The binder covered a helix of the target, a rhodanese-like domain-containing protein from Bacteroidota, together with the loop leading into it. On this surface, exposed isoleucines lay among positively charged lysines and arginines.

Target sequence: MGAPVFDPTKKKMKHLTYEELEAWRRAGVAFQLIDVREISEHEDFNIGGENIPMSELFSAMSRLASDKPVVFYCKRGIRSQIAIQKLKRHFPEADFYNLREGILNLAKK

Starting sequence of the 94-residue minibinder: ENYPFEGLSFEHDGNTFHFTGTKGIAIRKTKDKNGTEKTITIDITKISDYEFNLEIKYYEKFENGEELSFTFNTIQKAKSKEELKKIVEEILDF

Folding the sequences together gives this model.
Amino acid sequence: MGAPVFDPTKKKMKHLTYEELEAWRRAGVAFQLIDVREISEHEDFNIGGENIPMSELFSAMSRLASDKPVVFYCKRGIRSQIAIQKLKRHFPEADFYNLREGILNLAKK
Amino acid sequence: ENYPFEGLSFEHDGNTFHFTGTKGIAIRKTKDKNGTEKTITIDITKISDYEFNLEIKYYEKFENGEELSFTFNTIQKAKSKEELKKIVEEILDF
């Protein structure tokens, strides 16, 4: 009998808009914010939080909060969705959110 | 009256991607030093002139026989063939 296939999409992916994230900040909601982009991208423009690039996430899993929401973001909201799905294999009950559409439109000037 | 995405084609990592203006599929398979096989598949469907649904399938098969598989959809805007190409290539390189 083969190993079971983990399919994290059986639980709905949770998303936050930037407006909702800012509302959490104004309300003093406790949460962790993670930028999964490369360090150079973070240094160029970011919306705060800790920068843990995709390549380092799985070696840094112990740094992810288990007692509050964790919001992941990237440029377009694609990398961060992949990251969440891969992480859920290790944290099936975690309270993870994807920043919908990333920060692309926020960096536009 | 030209639609800017008609006939988009490019090569990435030895694989040819062709987008007809309404539909396209991109696939990349890799294997790492630990024997883990990874497949990323992107099924692209036009929603409107500059808006596309990307259905992303991610698959890993570990050397011990365990598998990880998930699929999600994301709506992406692209103003040009080059921007759509860049979005696809960025996903394939994960």

Strands 5 and 6 of the binder lay against the target helix from Ile78 to Arg89, while binder helix 1 met the target loop at Lys75 and Arg76. The structures and the effects of every replacement were computed, not measured. Each variant was made from the best design so far and ranked against it.

## Variant 1: F72I and K86E

Together, F72I and K86E were predicted to enhance affinity. Binder Lys86 had sat near the like-charged target Lys75, whereas the new glutamate formed salt bridges with target Lys75 and Arg76. On strand 6, Ile72 preserved the phenylalanine's packing against target Gln81 and Ile82. Turning repulsion into attraction was a plausible source of the gain, although neither replacement was tested alone. Both were carried forward.

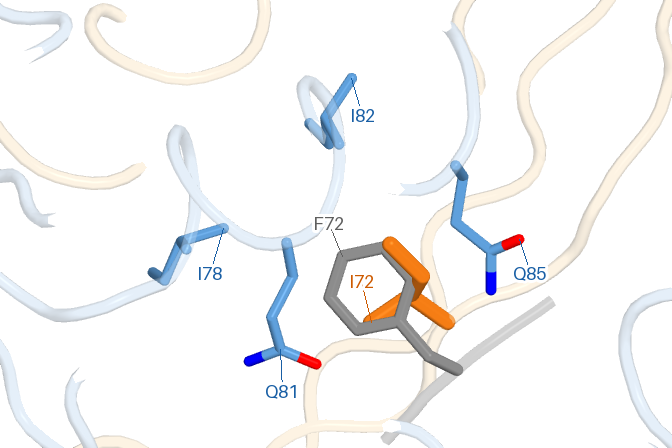
F72I is shown with the old side chain in gray, the new one in orange, and target Ile78, Gln81, Ile82 and Gln85 in blue. Dashes in these pictures mark polar contacts in a single prediction; the text follows the consensus of the predictions, so the two can differ.

## Variant 2: G35L and Q76V

Applied to this binder, G35L and Q76V were predicted to be neutral for binding. Position 35, on strand 4, made no lasting contact with the target as either residue. On strand 6, valine rested against target Ile78 as glutamine had, suggesting that a small nonpolar side chain sufficed there. Neither replacement was kept.

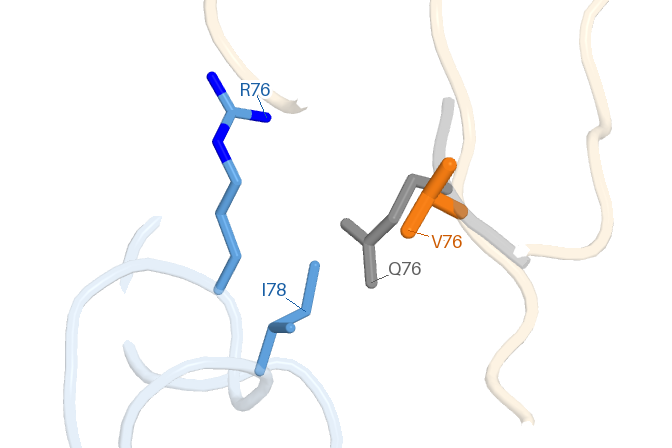
Q76V is shown beside target Arg76 and Ile78.

## Variant 3: F70K

The binder bearing F70K fell far short of the best design so far in predicted binding. Phe70, on strand 6, had packed against target Ile82, Gln85 and Lys86, but lysine only grazed Gln85. Binder Leu68 also lost target Lys86. The replacement probably cost nonpolar packing while adding positive charge beside an already positive surface, and it was discarded.

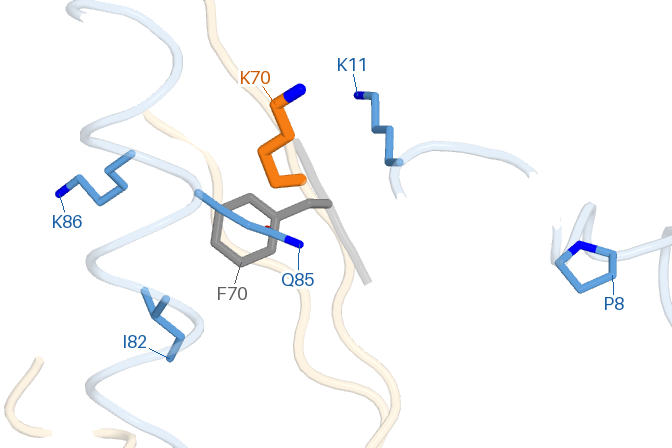
F70K is shown with target residues including Ile82, Gln85 and Lys86.

## Variant 4: L68M

Predicted engagement of the target was essentially unchanged by L68M. Methionine, a flexible nonpolar residue close to leucine in size, lay against the same target residues, Lys86 and Arg89. Either side chain apparently suited their long hydrocarbon stems, and strand 6 retained its leucine.

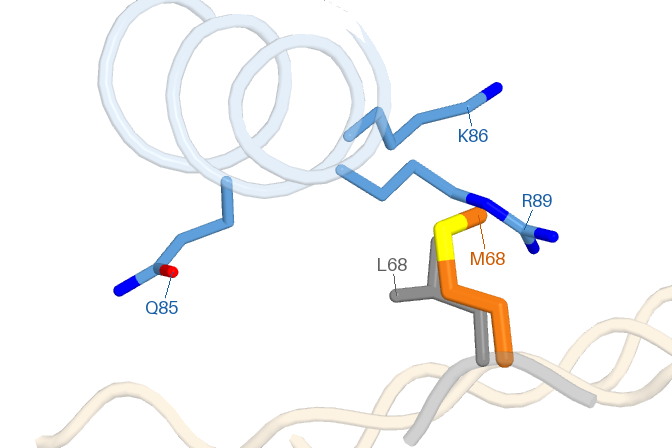
L68M is shown beside target Gln85, Lys86 and Arg89.

## Variant 5: I56V and I72S

The variant with I56V and I72S was predicted to perform far worse than the best design so far. On strand 5, Val56 lost a marginal contact with target Ile78. Binder Ser72 formed a hydrogen bond to target Gln81 in place of packing against Gln81 and Ile82. The binder shifted, and its Tyr58 and Phe70 let go of target Lys86. Lost nonpolar bulk was a likely cause, but the two effects could not be separated. The pair was dropped.

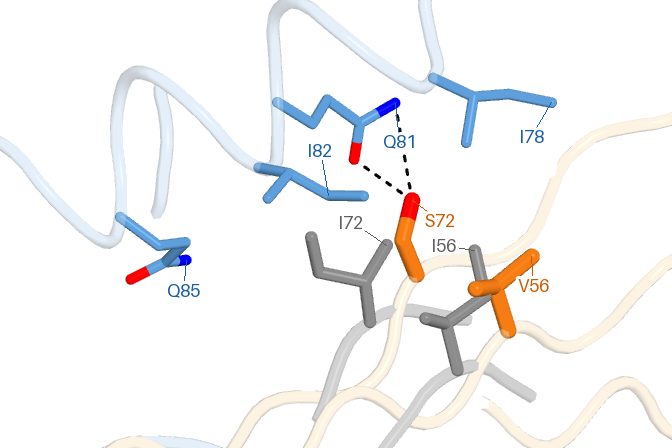
I72S and I56V are shown with target Ile78, Gln81, Ile82 and Gln85.

## Variant 6: E90D and F94Y

With E90D and F94Y on the binder, predicted binding stayed level. On helix 1, the shorter Asp90 gave up salt bridges to target Arg76 and Arg79 and only brushed the latter. At the binder's C terminus, Tyr94 kept the phenylalanine's contacts and added packing and a hydrogen bond to target Lys86. These changes may have offset each other, or each may have mattered little. Neither was adopted.

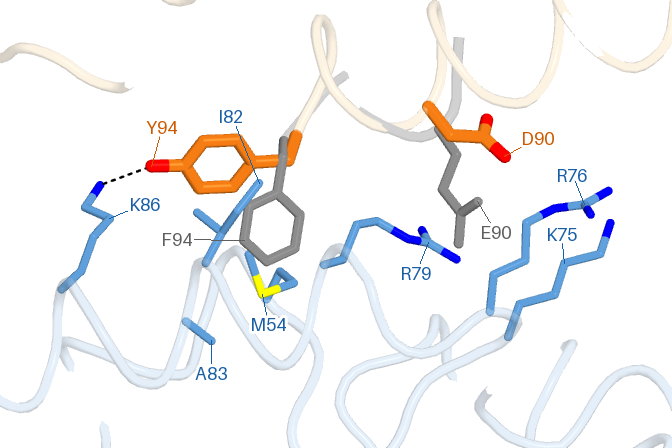
F94Y and E90D are shown with target residues including Met54, Arg76, Arg79, Ile82 and Lys86.

## Variant 7: F94Y

On its own, F94Y was predicted to be affinity-neutral. The tyrosine stayed against target Met54 and Arg79 but lost Ile82, and the hydrogen bond to target Lys86 did not recur. This suggested that the added hydroxyl offered little, and that E90D had cost little in the preceding variant. The best design so far was unchanged.

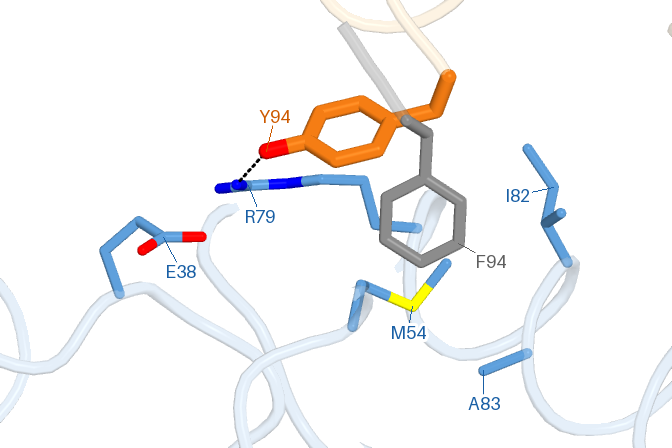
F94Y is shown with target Glu38, Met54, Arg79, Ile82 and Ala83.

## Variant 8: F70H and E86P

Applied together, F70H and E86P were predicted to be detrimental to binding. Binder His70 retained target Gln85 but not Ile82 or Lys86, binder Pro86 lost the salt bridges to target Lys75 and Arg76, and the binder moved. Histidine is more polar than phenylalanine, and proline can disrupt a helix, so either could have contributed. Both were set aside.

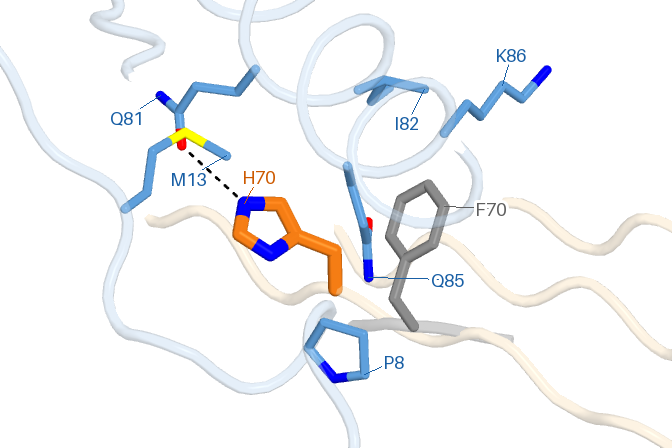
F70H is shown with target residues including Gln81, Ile82, Gln85 and Lys86.

## Variant 9: F70Y

In the prediction, the binder bearing F70Y underperformed the best design so far. Although tyrosine added only a hydroxyl, the ring lost target Ile82 and Lys86, keeping Gln85 as the binder shifted. The site seemed to accommodate a polar ring tip poorly, and phenylalanine was retained.

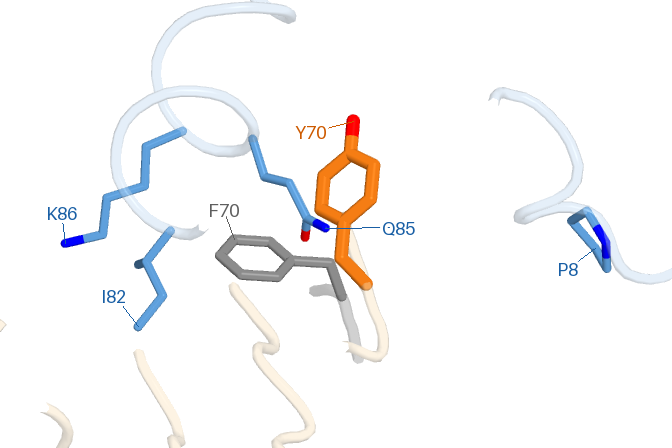
F70Y is shown with target Pro8, Ile82, Gln85 and Lys86.

## Variant 10: E67K

Modelled engagement of the target strengthened with E67K. Glu67, on strand 6, had made a backbone hydrogen bond to target Arg89, whereas lysine made no persistent contact. Elsewhere, binder Phe62 settled against target Arg89, and binder Glu90 exchanged target Arg79 for Lys75 as a salt-bridge partner. These contacts did not clearly explain the gain. E67K was carried forward.

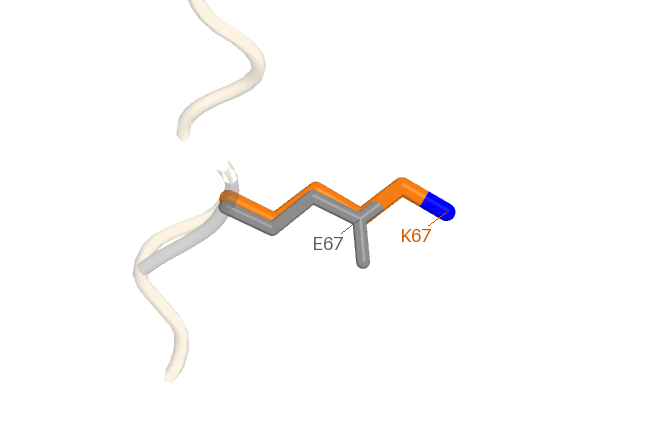
E67K is shown with no target residue near enough to be drawn.

## Variant 11: F62W and I91R

Against the target, the variant with F62W and I91R was predicted to perform far worse. On strand 5, Trp62 kept the contact with target Arg89. On helix 1, Arg91 still touched target Ile78, as isoleucine had, but also brought its positive charge against target Arg76, and the binder shifted. Repulsion was a reasonable explanation, though the bulkier tryptophan could not be excluded. Neither replacement was kept.

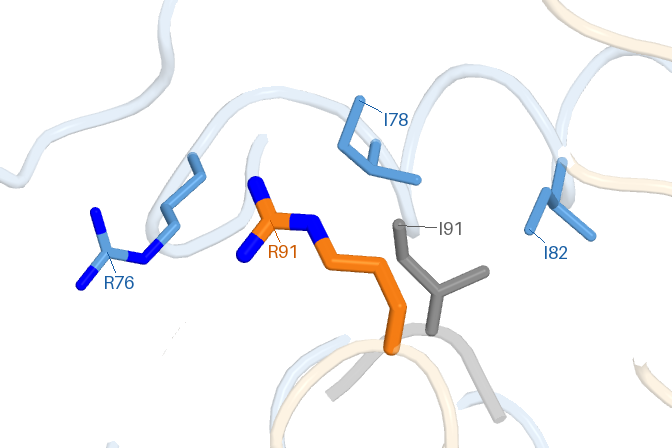
I91R is shown beside target Arg76, Ile78 and Ile82.

## Variant 12: I72A and Q76V

With I72A and Q76V on the binder, predicted binding fell sharply. Binder Ala72 no longer reached target Gln81 or Ile82, while binder Val76 maintained contact with target Ile78. Because Q76V had been tolerated in variant 2, lost packing at position 72 was the likelier cause. The pair was discarded.

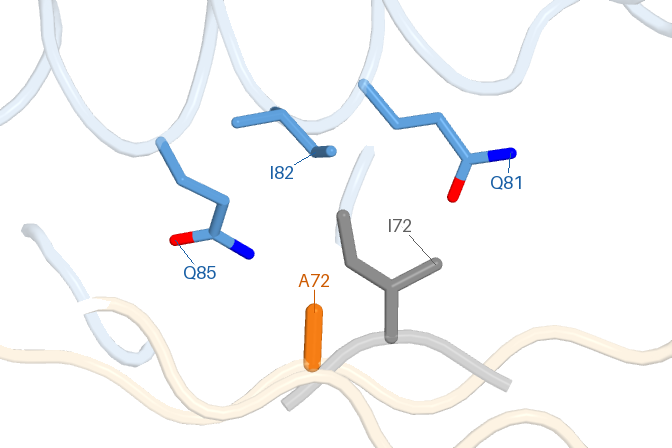
I72A is shown with target Gln81, Ile82 and Gln85.

## Variant 13: I72Q and F94Y

The combination of I72Q and F94Y was predicted to reduce affinity greatly. Binder Gln72 kept target Gln81 but lost Ile82, while binder Tyr94 kept target Met54 and Ile82 but lost Val36 and Arg79. F94Y alone had been neutral in an earlier design, which pointed to position 72. Glutamine, like serine and alanine, apparently could not replace the nonpolar contact with target Ile82. Neither replacement was adopted.

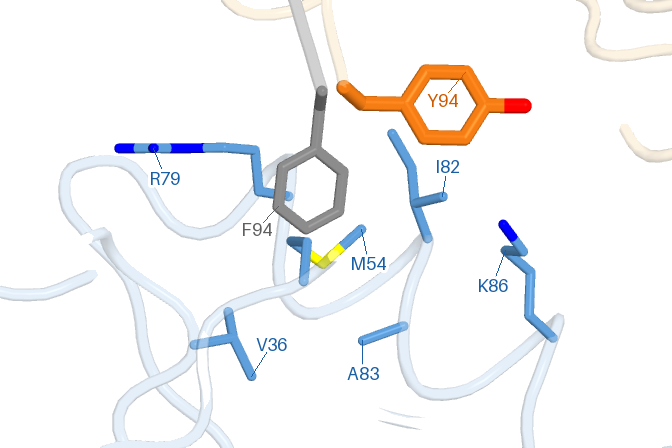
F94Y is shown with target residues including Val36, Met54, Arg79 and Ile82.

## Variant 14: E90W

Applied to this binder, E90W was predicted to impair binding. Tryptophan packed against target Ile78 and Arg79 at the expense of the glutamate's salt bridges to target Lys75 and Arg76. Since aspartate had lost salt bridges here without evident cost, the penalty may have come from the added bulk or from removing the negative charge altogether. Binder Glu90 stayed.

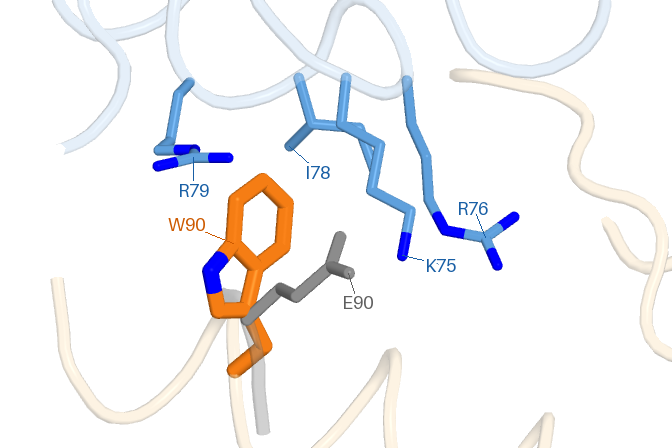
E90W is shown with target Lys75, Arg76, Ile78 and Arg79.

## Variant 15: I87D

The binder bearing I87D trailed the best design so far in predicted binding. On helix 1, aspartate kept the isoleucine's contact with target Arg76 and added salt bridges to target Lys75 and Arg76. However, binder Glu90 lost its own bridge to Arg76 and approached the like-charged target Glu41. The new acid may have competed with its neighbor while removing useful nonpolar surface. It was not kept.

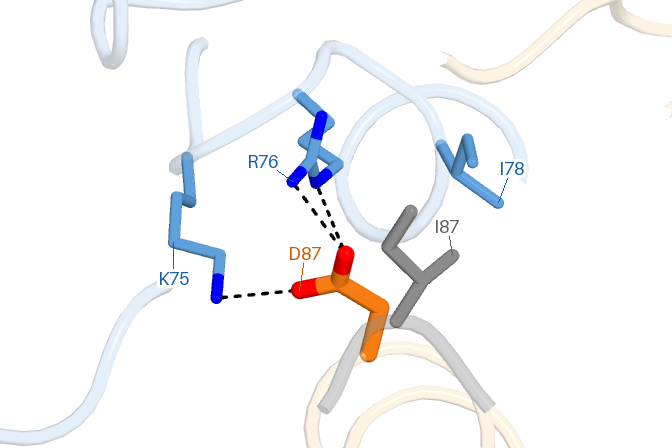
I87D is shown beside target Lys75, Arg76 and Ile78.

## Variant 16: F94Q

Predicted engagement of the target increased with F94Q. The terminal glutamine lost target Val36 but still lay against Met54, Arg79 and Ile82, and it gained a backbone hydrogen bond to target Lys86. The binder shifted, bringing its Ile72 against target Gln85 and its Glu90 back to target Arg79, although its Glu60 lost a salt bridge to target Lys86. The gain may have reflected this overall repositioning. F94Q was carried forward.

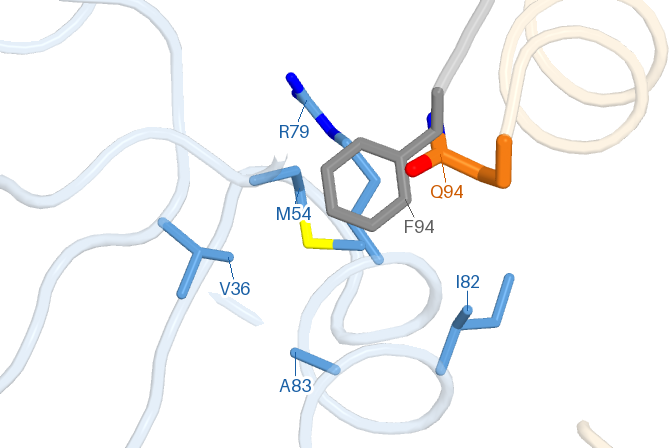
F94Q is shown with target Val36, Met54, Arg79, Ile82 and Ala83.

## Variant 17: F70L

The F70L variant was predicted to perform far worse than the best design so far. Leucine kept target Gln85 but lost Ile82, as had every other replacement of binder Phe70. Nonpolar character alone therefore seemed insufficient, and the reach and flat shape of the ring probably mattered too. Phenylalanine remained.

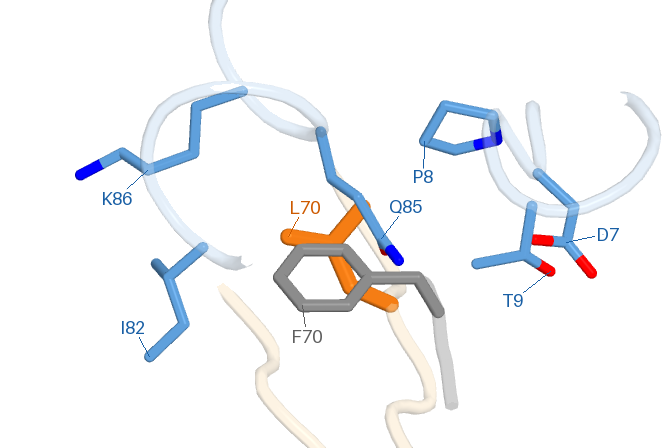
F70L is shown with target residues including Pro8, Ile82, Gln85 and Lys86.

## Variant 18: I87K

With I87K on the binder, predicted binding dropped steeply. Lysine still lay against target Arg76, but the salt bridge from binder Glu83 to that arginine disappeared. A positive charge here probably disturbed the pairing between the acidic helix and the basic target loop. The replacement was discarded.

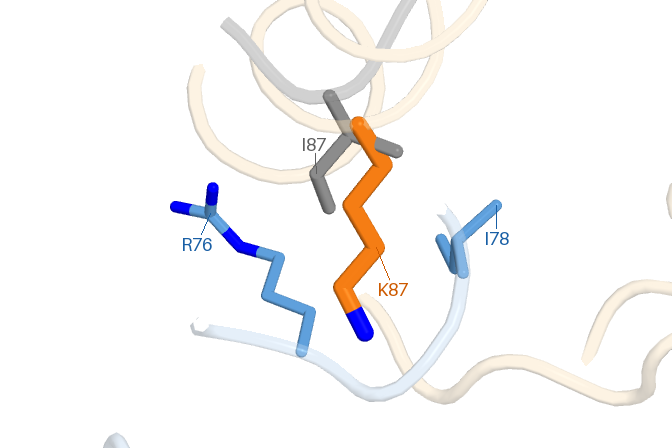
I87K is shown beside target Arg76 and Ile78.

## Variant 19: S69N

S69N was predicted to leave affinity about the same. Ser69, on strand 6, had only skimmed target Phe6, and asparagine made no lasting contact, consistent with a position peripheral to the interface. Serine was retained.

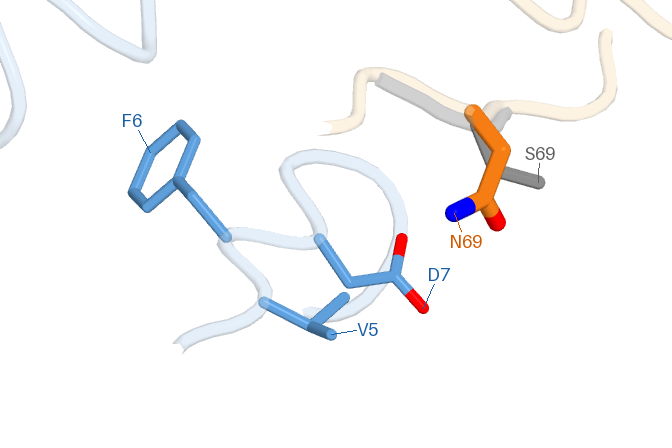
S69N is shown with target Val5, Phe6 and Asp7.

## What the target favored

The best design overall was variant 16, which carried E67K, F72I, K86E and F94Q. It ranked far above the start in predicted binding, and its interface was modelled with confidence.

Final sequence: ENYPFEGLSFEHDGNTFHFTGTKGIAIRKTKDKNGTEKTITIDITKISDYEFNLEIKYYEKFENGEKLSFTINTIQKAKSKEELKEIVEEILDQ

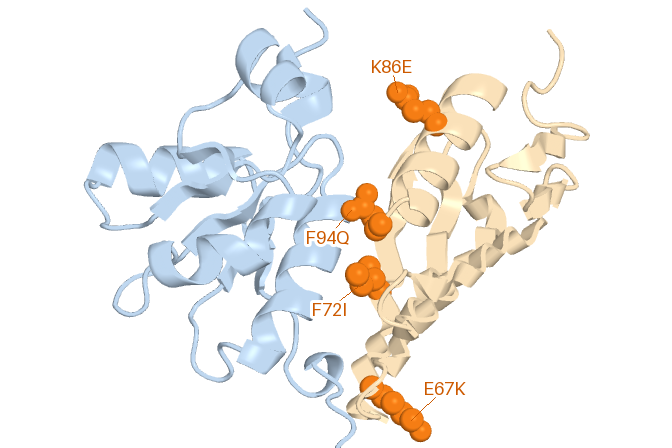
The final complex is shown with the target in pale blue, the binder in pale orange, and side chains that differ from the start as orange spheres.

The predictions favored a nonpolar center over target Ile78 and Ile82. At binder position 70, phenylalanine did better than lysine, tyrosine or leucine. Position 72 appeared to need a substantial nonpolar side chain such as isoleucine, although the small or polar alternatives were tested only alongside other replacements. Binder Ile91 covered target Ile78, while binder Tyr58, Phe62, Glu66 and Leu68 met target Lys86 and Arg89 farther along the helix.

Opposite target Lys75, Arg76 and Arg79, the favored binder helix carried glutamates at positions 83, 86 and 90 around Ile87. The predictions argued against positive charge on this face, against either charge at position 87, and against tryptophan at position 90. They allowed more freedom at binder positions 68, 69 and 76, preferred glutamine to an aromatic residue at position 94, and favored lysine at position 67 for reasons the contacts left unclear.